# Fitting an antibody Fv to an ANTAR domain-containing protein

A surface that mixes charged side chains, nonpolar patches and exposed backbone poses an awkward chemical problem: a binder has to cover the greasy parts without stranding the polar groups beside them. This site, formed largely by two helical stretches and adjoining loops of an ANTAR domain-containing protein from Eubacteriales, was such a surface.

Target sequence: MNMTAEKAAYRILVASASDKMVSVLREVLTGPQYRDISCVFTMGDAKRMLVSQTYDILIINTPLKDDFGIQAAIDIAEQHETGILLLVKAEMYEQVSSQVEDYGIVTLARPTTRQDLYTSVKMLSAVQMKIKKLEKEMRRLKERLQEQQTIDRAKWVLVDQRKMSEPDAHRYIEKSAMDRCVRKIRIAEEILRDS

Starting Fv, heavy and light variable domains: VH: QVQLQESGPGLVKPSETLSLTCTVSGGSISDNSWSWVRQPPGKGLEWIGYIDQGGKTFYNPSLKSRLTISVDMSKSQFSLTLSSATAADTAVYYCARMNYSRYEPGIDYWGQGTLVTVSS VL: DIVMTQSPLSLPVTPGEPASISCRSSQSLDDEYLLPIRAWYLQKPGQSPQLLIYLASKRASGVPDRFSGSGSGTDFTLKISRVEAEDVGVYYCMQDLNGLITFGQGTRLEIK

A model of the two together, with the target as the first chain:
């Protein structure tokens, strides 16, 4: 069946000292949305991959060869928007969980159940989708704010250099945009460029 | 409480496809794994297969080549088909919930069972 | 394929006395990554199987405390401290390590 392209796959990166963890994940994560799994064997390689490509989910199976993985997970959580699932031995679970919880890192004790592993990845994926939507909205709002600041700067150039009143500068930018069938930001950028 | 009810023909001719449906009530079909188990008359339990939350199937290797398990979420049903039926497939068929959480993992809810006889 | 072998297959017991059923898997069920399911089921006459013990040693809801389980590796055991008439039926062990479930052959417990 796995030939449908109806749902875009999450990009999943696995950092584990052994390829056994990847085999378990492929058995447990069966929907077409989970088909894109990449594996690295060190936290150094994980960090390099995160710089070069976007990943939705990072799964860290502690310990790794070059790093236990806990501080590296915290560093990644602070630098990237990737959802992080951290697998630890059961005897370390409570300590590690309390240490990383405030960074939004989900921890899972191993050995684990198939349902807990599947559910952890599924919930982390859903949270990542919501975060991506919020980031898109924030980016859109930030762009609108920056655009308005640019328009305001252009108005003050018109007031200062062309001796317009602020209402007249406002109307000039609006009329120019309307007359030329362009957005006001384009007019503002031209005004600033000519100053 | 989760309730499971098997349905389907009680008699299947040799070489034809054995087909059963399980209707799930009192719980969410999308949040669980679902299993089929059979029991030939007078014999022990034989696990057939299950389908997990993500749609991945796990099949008993002895049946895998003839077996399909699927879920219809809109009807809250999951199904079993076993092609090329033989007399050896005569059994009571149970549908069941497979629980993989840390609380009571295993096959925790069972249907009443339905006898399917494969005979000409 | 993990084979589960139960012993004994027939277990006549006098009411009030203890009973013990063992199960042996063809390989160790202990695993670093996945928590193995070691379970015991009772099928009373004319009924569907019911879960008694999960994770080798924990009682399912509603199961009396006279039932207990233990074990790891290749061996796990069900014990009944004092058999009652309602305990009659067939007991099955079950494993799930890798998603391929197998049951033991069953142990028929009967009152002498």
């Amino acid at each position: 069946m796995n030939m449908t392209a109806e749902k875009a796959a999450y990009r999943i990166l696995v950092a584990s000292a052994s390829d056994k963890m990847v085999s378990v994940l492929r058995e447990v994560l069966t929907g077409p949305q989970y088909r894109d799994i990449s594996c690295v064997f060190t936290m150094g390689d994980a960090k390099r991959m995160l710089v070069s490509q976007t990943y939705d989910i990072l799964i860290i199976n502690t310990p790794l060869k070059d790093d236990f993985g806990i501080q590296a997970a915290i560093d990644i959580a602070e630098q990237h928007e990737t959802g992080i699932l951290l697998l630890v031995k059961a005897e370390m679970y409570e300590q590690v969980s309390s240490q990383v919880e405030d960074y939004g890192i989900v921890t899972l004790a191993r050995p684990t159940t198939r349902q807990d592993l599947y559910t952890s990845v599924k919930m982390l994926s859903a949270v990542q989708m919501k975060i991506k939507k919020l980031e898109k909205e924030m980016r859109r709002l930030k762009e609108r704010l920056q655009e308005q600041q640019t328009i305001d700067r252009a108005k003050w150039v018109l007031v200062d250099q062309r001796k317009m009143s602020e209402p007249d500068a406002h109307r000039y930018i609006e009329k120019s945009a309307m007359d030329r069938c362009v957005r006001k930001i384009r007019i503002a950028e031209e005004i600033l460029r000519d100053s | 409480q989760v309730q499971l009810q098997e349905s389907g023909p009680g008699l299947v001719k040799p070489s034809e496809t054995l087909s059963l449906t399980c209707t799930v009530s009192g719980g969410s079909i999308s949040d669980n794994s679902w299993s089929w188990v059979r029991q030939p008359p007078g014999k022990g339990l034989e696990w057939i297969g299950y389908i997990d939350q993500g749609g991945k199937t796990f099949y008993n290797p002895s049946l895998k080549s003839r077996l399909t398990i699927s879920v219809d979420m809109s009807k809250s049903q999951f199904s079993l088909t076993l092609s090329s039926a033989t007399a050896a497939d005569t059994a009571v068929y149970y549908c069941a919930r497979m629980n993989y959480s840390r609380y009571e993992p295993g096959i925790d809810y069972w249907g009443q069972g339905t006898l399917v006889t494969v005979s000409s | 394929d993990i084979v589960m072998t139960q012993s004994p297959l027939s277990l006549p017991v006098t009411p009030g006395e203890p009973a013990s059923i063992s199960c042996r898997s063809s390989q160790s069920l202990d695993d670093e990554y996945l928590l193995p399911i070691r379970a015991w089921y009772l099928q009373k006459p004319g009924q569907s199987p019911q879960l008694l013990i999960y994770l080798a040693s924990k009682r399912a809801s509603g199961v009396p405390d006279r039932f207990s389980g233990s074990g790891s590796g290749t061996d796990f055991t069900l014990k009944i401290s004092r058999v009652e008439a309602e305990d009659v039926g067939v007991y099955y062990c079950m494993q799930d390590l890798n998603g391929l479930i197998t049951f033991g052959q069953g142990t028929r417990l009967e009152i002498k």

All structures and binding effects described here came from computation, not from experiment. Numbering runs sequentially along each chain and follows no antibody scheme. Each trial was compared with the parent sequence, the best design at that point.

## The heavy-chain loops

The first trial made heavy Gln53Asn in CDR-H2, where the glutamine rested against the target's Tyr118. Computed binding went down. Asparagine only grazed target Gln115, and heavy Arg102 lost its hydrogen bond to the backbone of target Pro111. With one methylene fewer, the side chain probably offered too little nonpolar surface to the tyrosine ring.

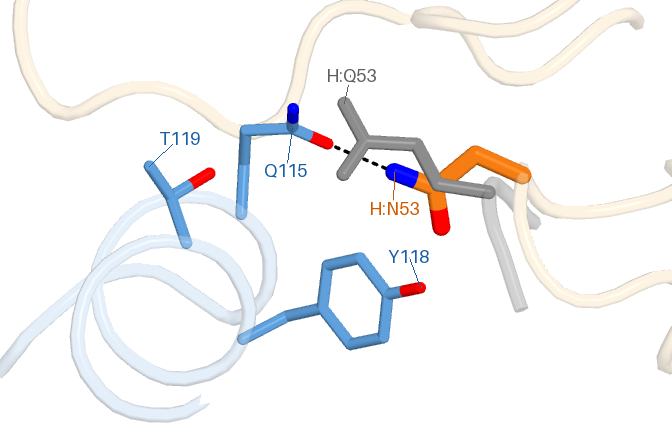
Heavy Gln53Asn near target Gln115, Tyr118 and Thr119, with the old side chain in gray, the new one in orange and target residues in blue. Here and below, any dashes link polar atoms that lie close in one sampled model; some don't hold up in repeat predictions, and the text doesn't count them.

Next door, heavy Gly54Ile replaced a glycine whose backbone hydrogen-bonded to target Thr30. The variant was expected to be a weaker binder. Isoleucine reached target Tyr118, but the Thr30 bond disappeared, as did the contact between heavy Tyr100 and target Arg114. A side chain branched so close to the backbone may have sat poorly in this turn.

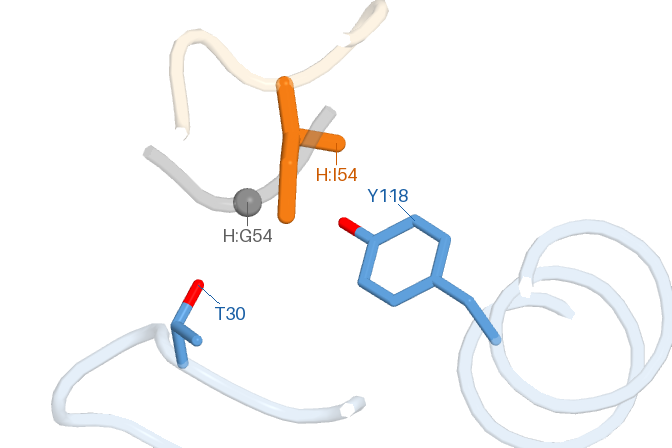
Heavy Gly54Ile with target Thr30 and Tyr118.

In CDR-H3, heavy Arg102Tyr changed a residue that formed a salt bridge with target Asp116 and a hydrogen bond to the Pro111 backbone. The mutation was predicted to destabilize the complex. The variant could not be placed reliably on the target, so its contacts were unknown, although a neutral tyrosine could not have supplied the charge pair.

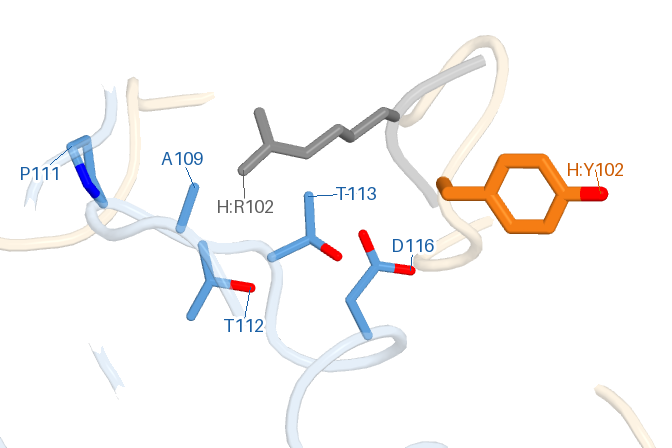
Heavy Arg102Tyr, laid onto the earlier design's pose, with target Ala109, Pro111, Thr112, Thr113 and Asp116.

## The light-chain loops

Light Leu35, in CDR-L1, lay along target Pro111, Thr112 and Thr113, with a main-chain hydrogen bond to the backbone of Thr112. Trial 4 made light Leu35Tyr, which was predicted to be severely damaging. Again no trustworthy arrangement of the complex emerged. Perhaps a rigid ring could not be accommodated where the two backbones ran so close.

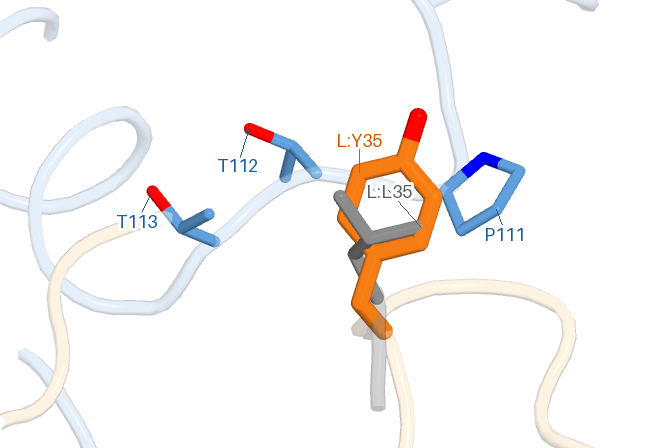
Light Leu35Tyr with target Pro111, Thr112 and Thr113.

Light Tyr33Val altered a residue that covered target Lys20, Met21 and Val24 and also paired its backbone with that of Thr112. This design was expected to be a stronger binder and became the parent sequence. Valine kept all those interactions, while light Glu32 traded a salt bridge with target Arg110 for a hydrogen bond to target Ser18. The patch apparently needed only a compact hydrophobic group, though the contacts alone did not explain the gain.

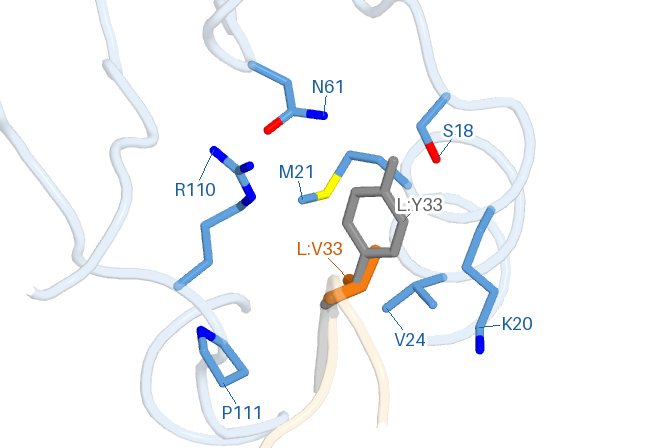
Light Tyr33Val among target Ser18, Lys20, Met21, Val24, Arg110 and Pro111.

Trial 6 returned to the leucine lying along target Pro111 to Thr113, with light Leu35His. Computed binding fell sharply. Histidine preserved the backbone bond to Thr112 and still met Pro111, but no longer fitted against the threonines. Together with the tyrosine result, this suggested that the stretch suited a flexible aliphatic side chain much better than a flat, partly polar ring.

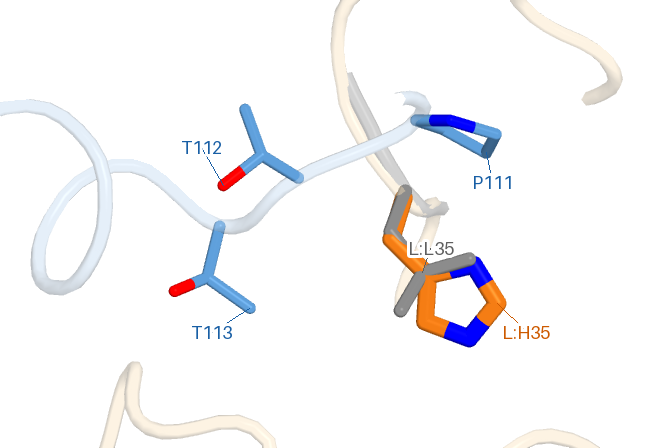
Light Leu35His with target Pro111, Thr112 and Thr113.

In CDR-L3, light Asp96Leu changed a residue with no persistent contact to the target. It was predicted to be tolerated, without a clear gain, and was not retained. Leucine did not engage the target either. Contacts shifted elsewhere, with heavy Phe58 meeting target Arg114 as light Leu34 left it, and heavy Tyr100 and Ser101 loosening from target Gln115, apparently to little net effect.

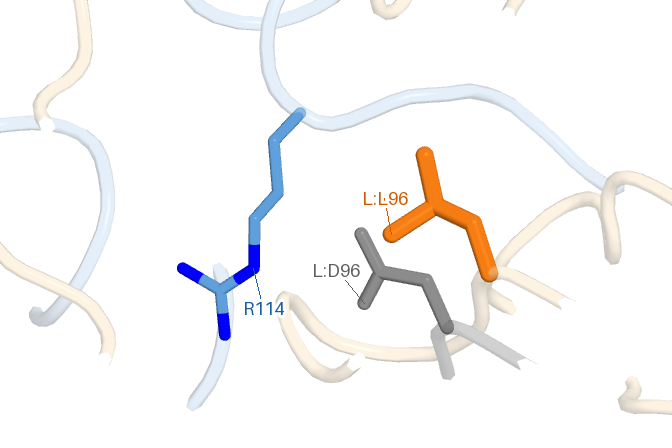
Light Asp96Leu with target Arg114.

## The heavy chain along the target's helices

Heavy Asp31Asn removed the charge from a CDR-H1 residue that only brushed target Gln115. Computed binding stayed about level, and the parent sequence stood. Asparagine made no lasting contact, and heavy Tyr100 lost a backbone hydrogen bond to Gln115. The position was probably too peripheral for its charge to matter much.

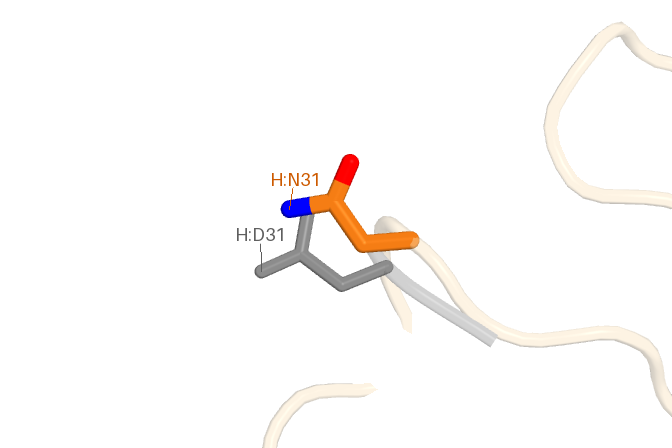
Heavy Asp31Asn, with no target residue close enough to be drawn.

Trial 9 tested heavy Arg102Tyr in the light Val33 background, where the arginine paired with target Asp116 and hydrogen-bonded to the backbone of target Ala109. Once more the variant was expected to be a weaker binder. This time tyrosine could be seen bonding to the target's Pro111 backbone, but a neutral hydrogen bond seemed a poor substitute for the arginine's interactions.

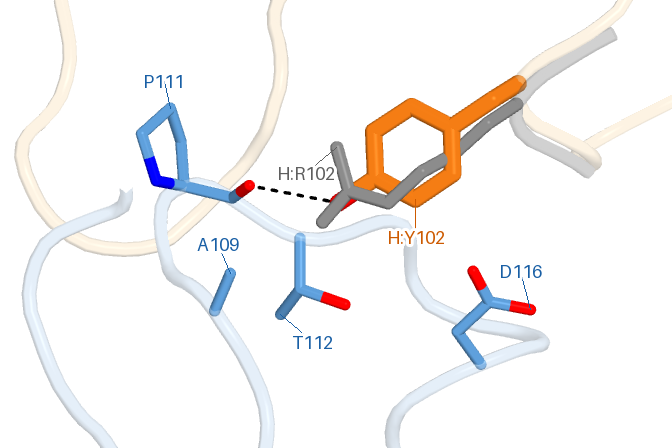
Heavy Arg102Tyr with target Ala109, Pro111, Thr112 and Asp116.

Trial 10 combined heavy Asp52Gln and Gly54Tyr. In the parent sequence, Asp52 had no stable contact and Gly54 merely skimmed target Thr30 and Tyr118. The pair was predicted to stabilize the complex, and both mutations were carried forward. Tyr54 lay against target Val28 and Tyr118 and made a backbone hydrogen bond to Thr30, while Gln52 lightly touched target Arg114. Unlike isoleucine, the ring appeared able to span the two helices while keeping the backbone bond, but this trial could not divide the credit between the mutations.

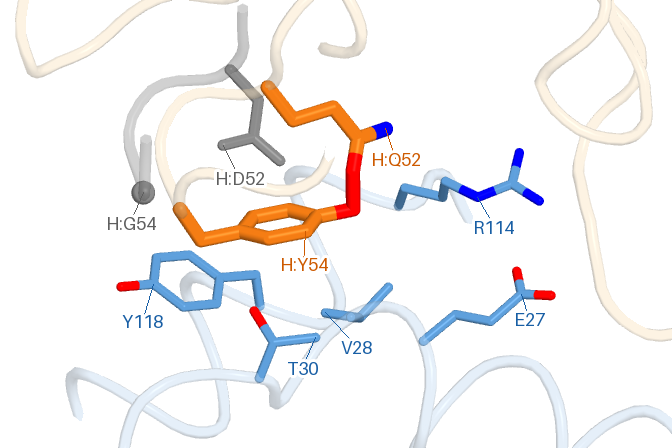
Heavy Gly54Tyr and Asp52Gln with target Glu27, Val28, Thr30, Arg114 and Tyr118.

Heavy Gln53Ala and Arg102Tyr were then made together. The glutamine was by now only in glancing contact with target Gln115 and Tyr118, and the arginine still formed its salt bridge with Asp116. The combination was predicted to be damaging. Alanine made no sustained contact, and tyrosine scarcely reached Asp116. Since Arg102Tyr alone had already lowered computed binding, the alanine's share could not be judged.

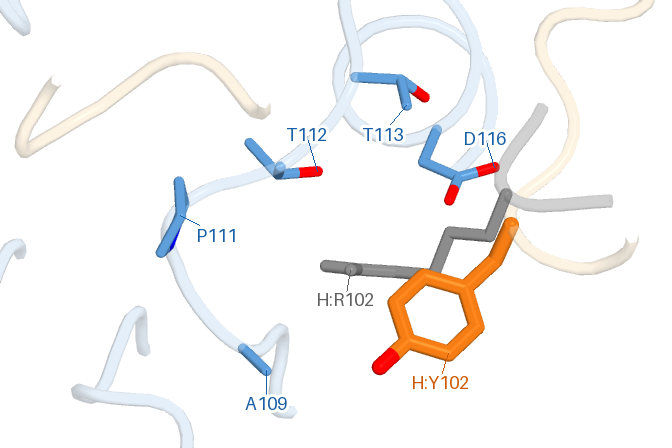
Heavy Arg102Tyr, from the double mutant, with target Ala109, Pro111, Thr112, Thr113 and Asp116.

Trial 12 made heavy Gln53Leu alone, at the same loose contact with target Gln115 and Tyr118. Computed binding went up, and this became the parent sequence. Leucine settled against both residues, and neighboring heavy Tyr54 gained a hydrogen bond to target Glu27. Leucine and asparagine are similar in reach, so their opposite effects, albeit in different backgrounds, pointed to nonpolar surface as the useful property.

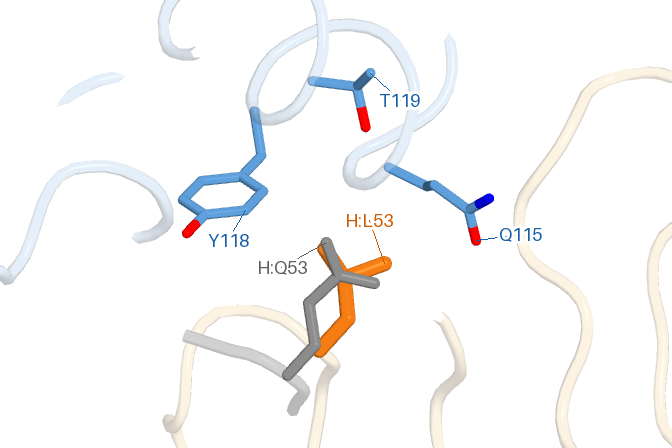
Heavy Gln53Leu with target Gln115, Tyr118 and Thr119.

Heavy Tyr54Gly took away the ring, which at this stage hydrogen-bonded to target Glu27 and contacted Val28, Arg114 and Tyr118. The reversion was predicted to destabilize the complex. Glycine recovered the backbone bond to target Thr30, but heavy Lys56 left Glu27, and backbone bonds from heavy Tyr100 to target Gln115 and from light Leu97 to target Arg114 were lost. This isolated the tyrosine's contribution and suggested that it also steadied surrounding contacts.

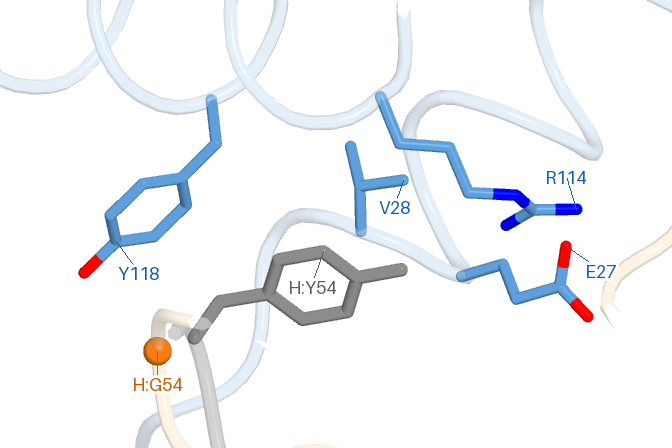
Heavy Tyr54Gly with target Glu27, Val28, Arg114 and Tyr118.

Trial 14 paired the same heavy Tyr54Gly with heavy Phe58Tyr, at a phenylalanine that leaned on target Glu27. Computed binding was essentially unchanged, so the parent sequence was kept. Gly54 hardly engaged the target, but Tyr58 lay against Glu27 and Arg114 and hydrogen-bonded to both. Heavy Tyr50 also bonded to Arg114, while heavy Arg102 exchanged its salt bridge for a backbone hydrogen bond with target Asp116. Given the cost of the reversion alone, the added hydroxyl seemed to compensate, probably by satisfying the same polar patch from another position.

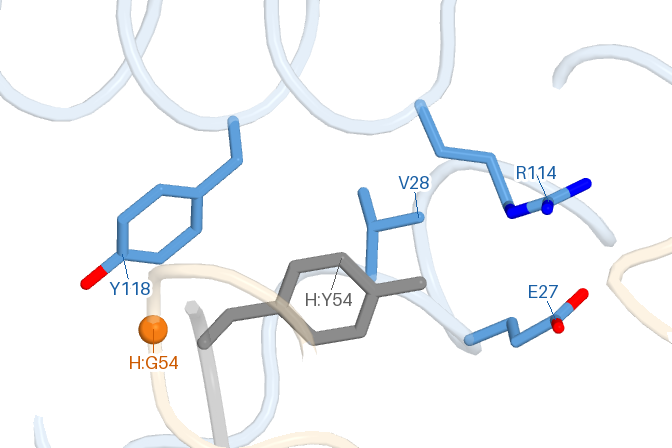
Heavy Tyr54Gly, from the variant also carrying heavy Phe58Tyr, with target Glu27, Val28, Arg114 and Tyr118.

## The whole interface

The best design came from trial 12 and carried light Tyr33Val with heavy Asp52Gln, Gln53Leu and Gly54Tyr. It was expected to be a far stronger binder than the starting Fv, and its interface was modelled with confidence.

Final sequence: VH: QVQLQESGPGLVKPSETLSLTCTVSGGSISDNSWSWVRQPPGKGLEWIGYIQLYGKTFYNPSLKSRLTISVDMSKSQFSLTLSSATAADTAVYYCARMNYSRYEPGIDYWGQGTLVTVSS VL: DIVMTQSPLSLPVTPGEPASISCRSSQSLDDEVLLPIRAWYLQKPGQSPQLLIYLASKRASGVPDRFSGSGSGTDFTLKISRVEAEDVGVYYCMQDLNGLITFGQGTRLEIK

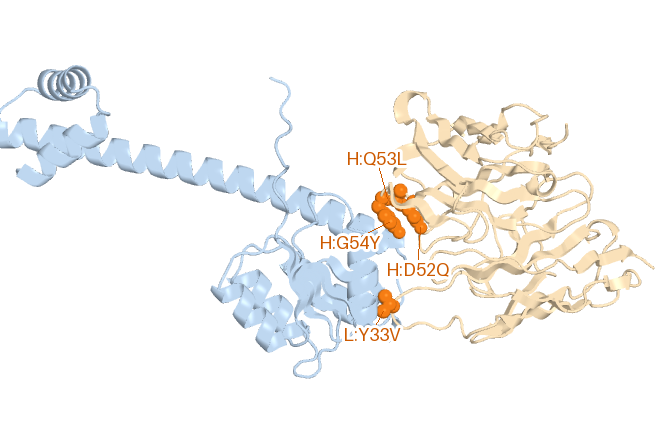
The final complex, with the target in pale blue, the binder in pale orange and side chains that differ from the start as orange spheres.

On the light chain, the predictions favored compact aliphatic side chains in CDR-L1: valine at 33 over target Lys20, Met21 and Val24, and leucine at 35 along Pro111 and Thr113, both pairing their backbones with Thr112. Light Leu34, the salt bridge from light Asp31 to target Lys20, and backbone bonds from light Leu97 and Asn98 to target Arg114 completed that side, though none was varied.

On the heavy chain, they favored leucine at 53 against target Gln115 and Tyr118, tyrosine at 54 reaching Val28, Tyr118 and Glu27, and arginine at 102 opposite Asp116, with heavy Tyr100 holding on to target Thr113 and Gln115 through its backbone. Tyrosine at heavy 58 offered another route to target Glu27 and Arg114, but was never tested alongside Tyr54.

The mutations tried at heavy 31 and light 96 made little predicted difference. The computed results argued against rings at light 35, tyrosine in place of heavy Arg102, a short polar side chain at heavy 53, and isoleucine or an uncompensated glycine at heavy 54.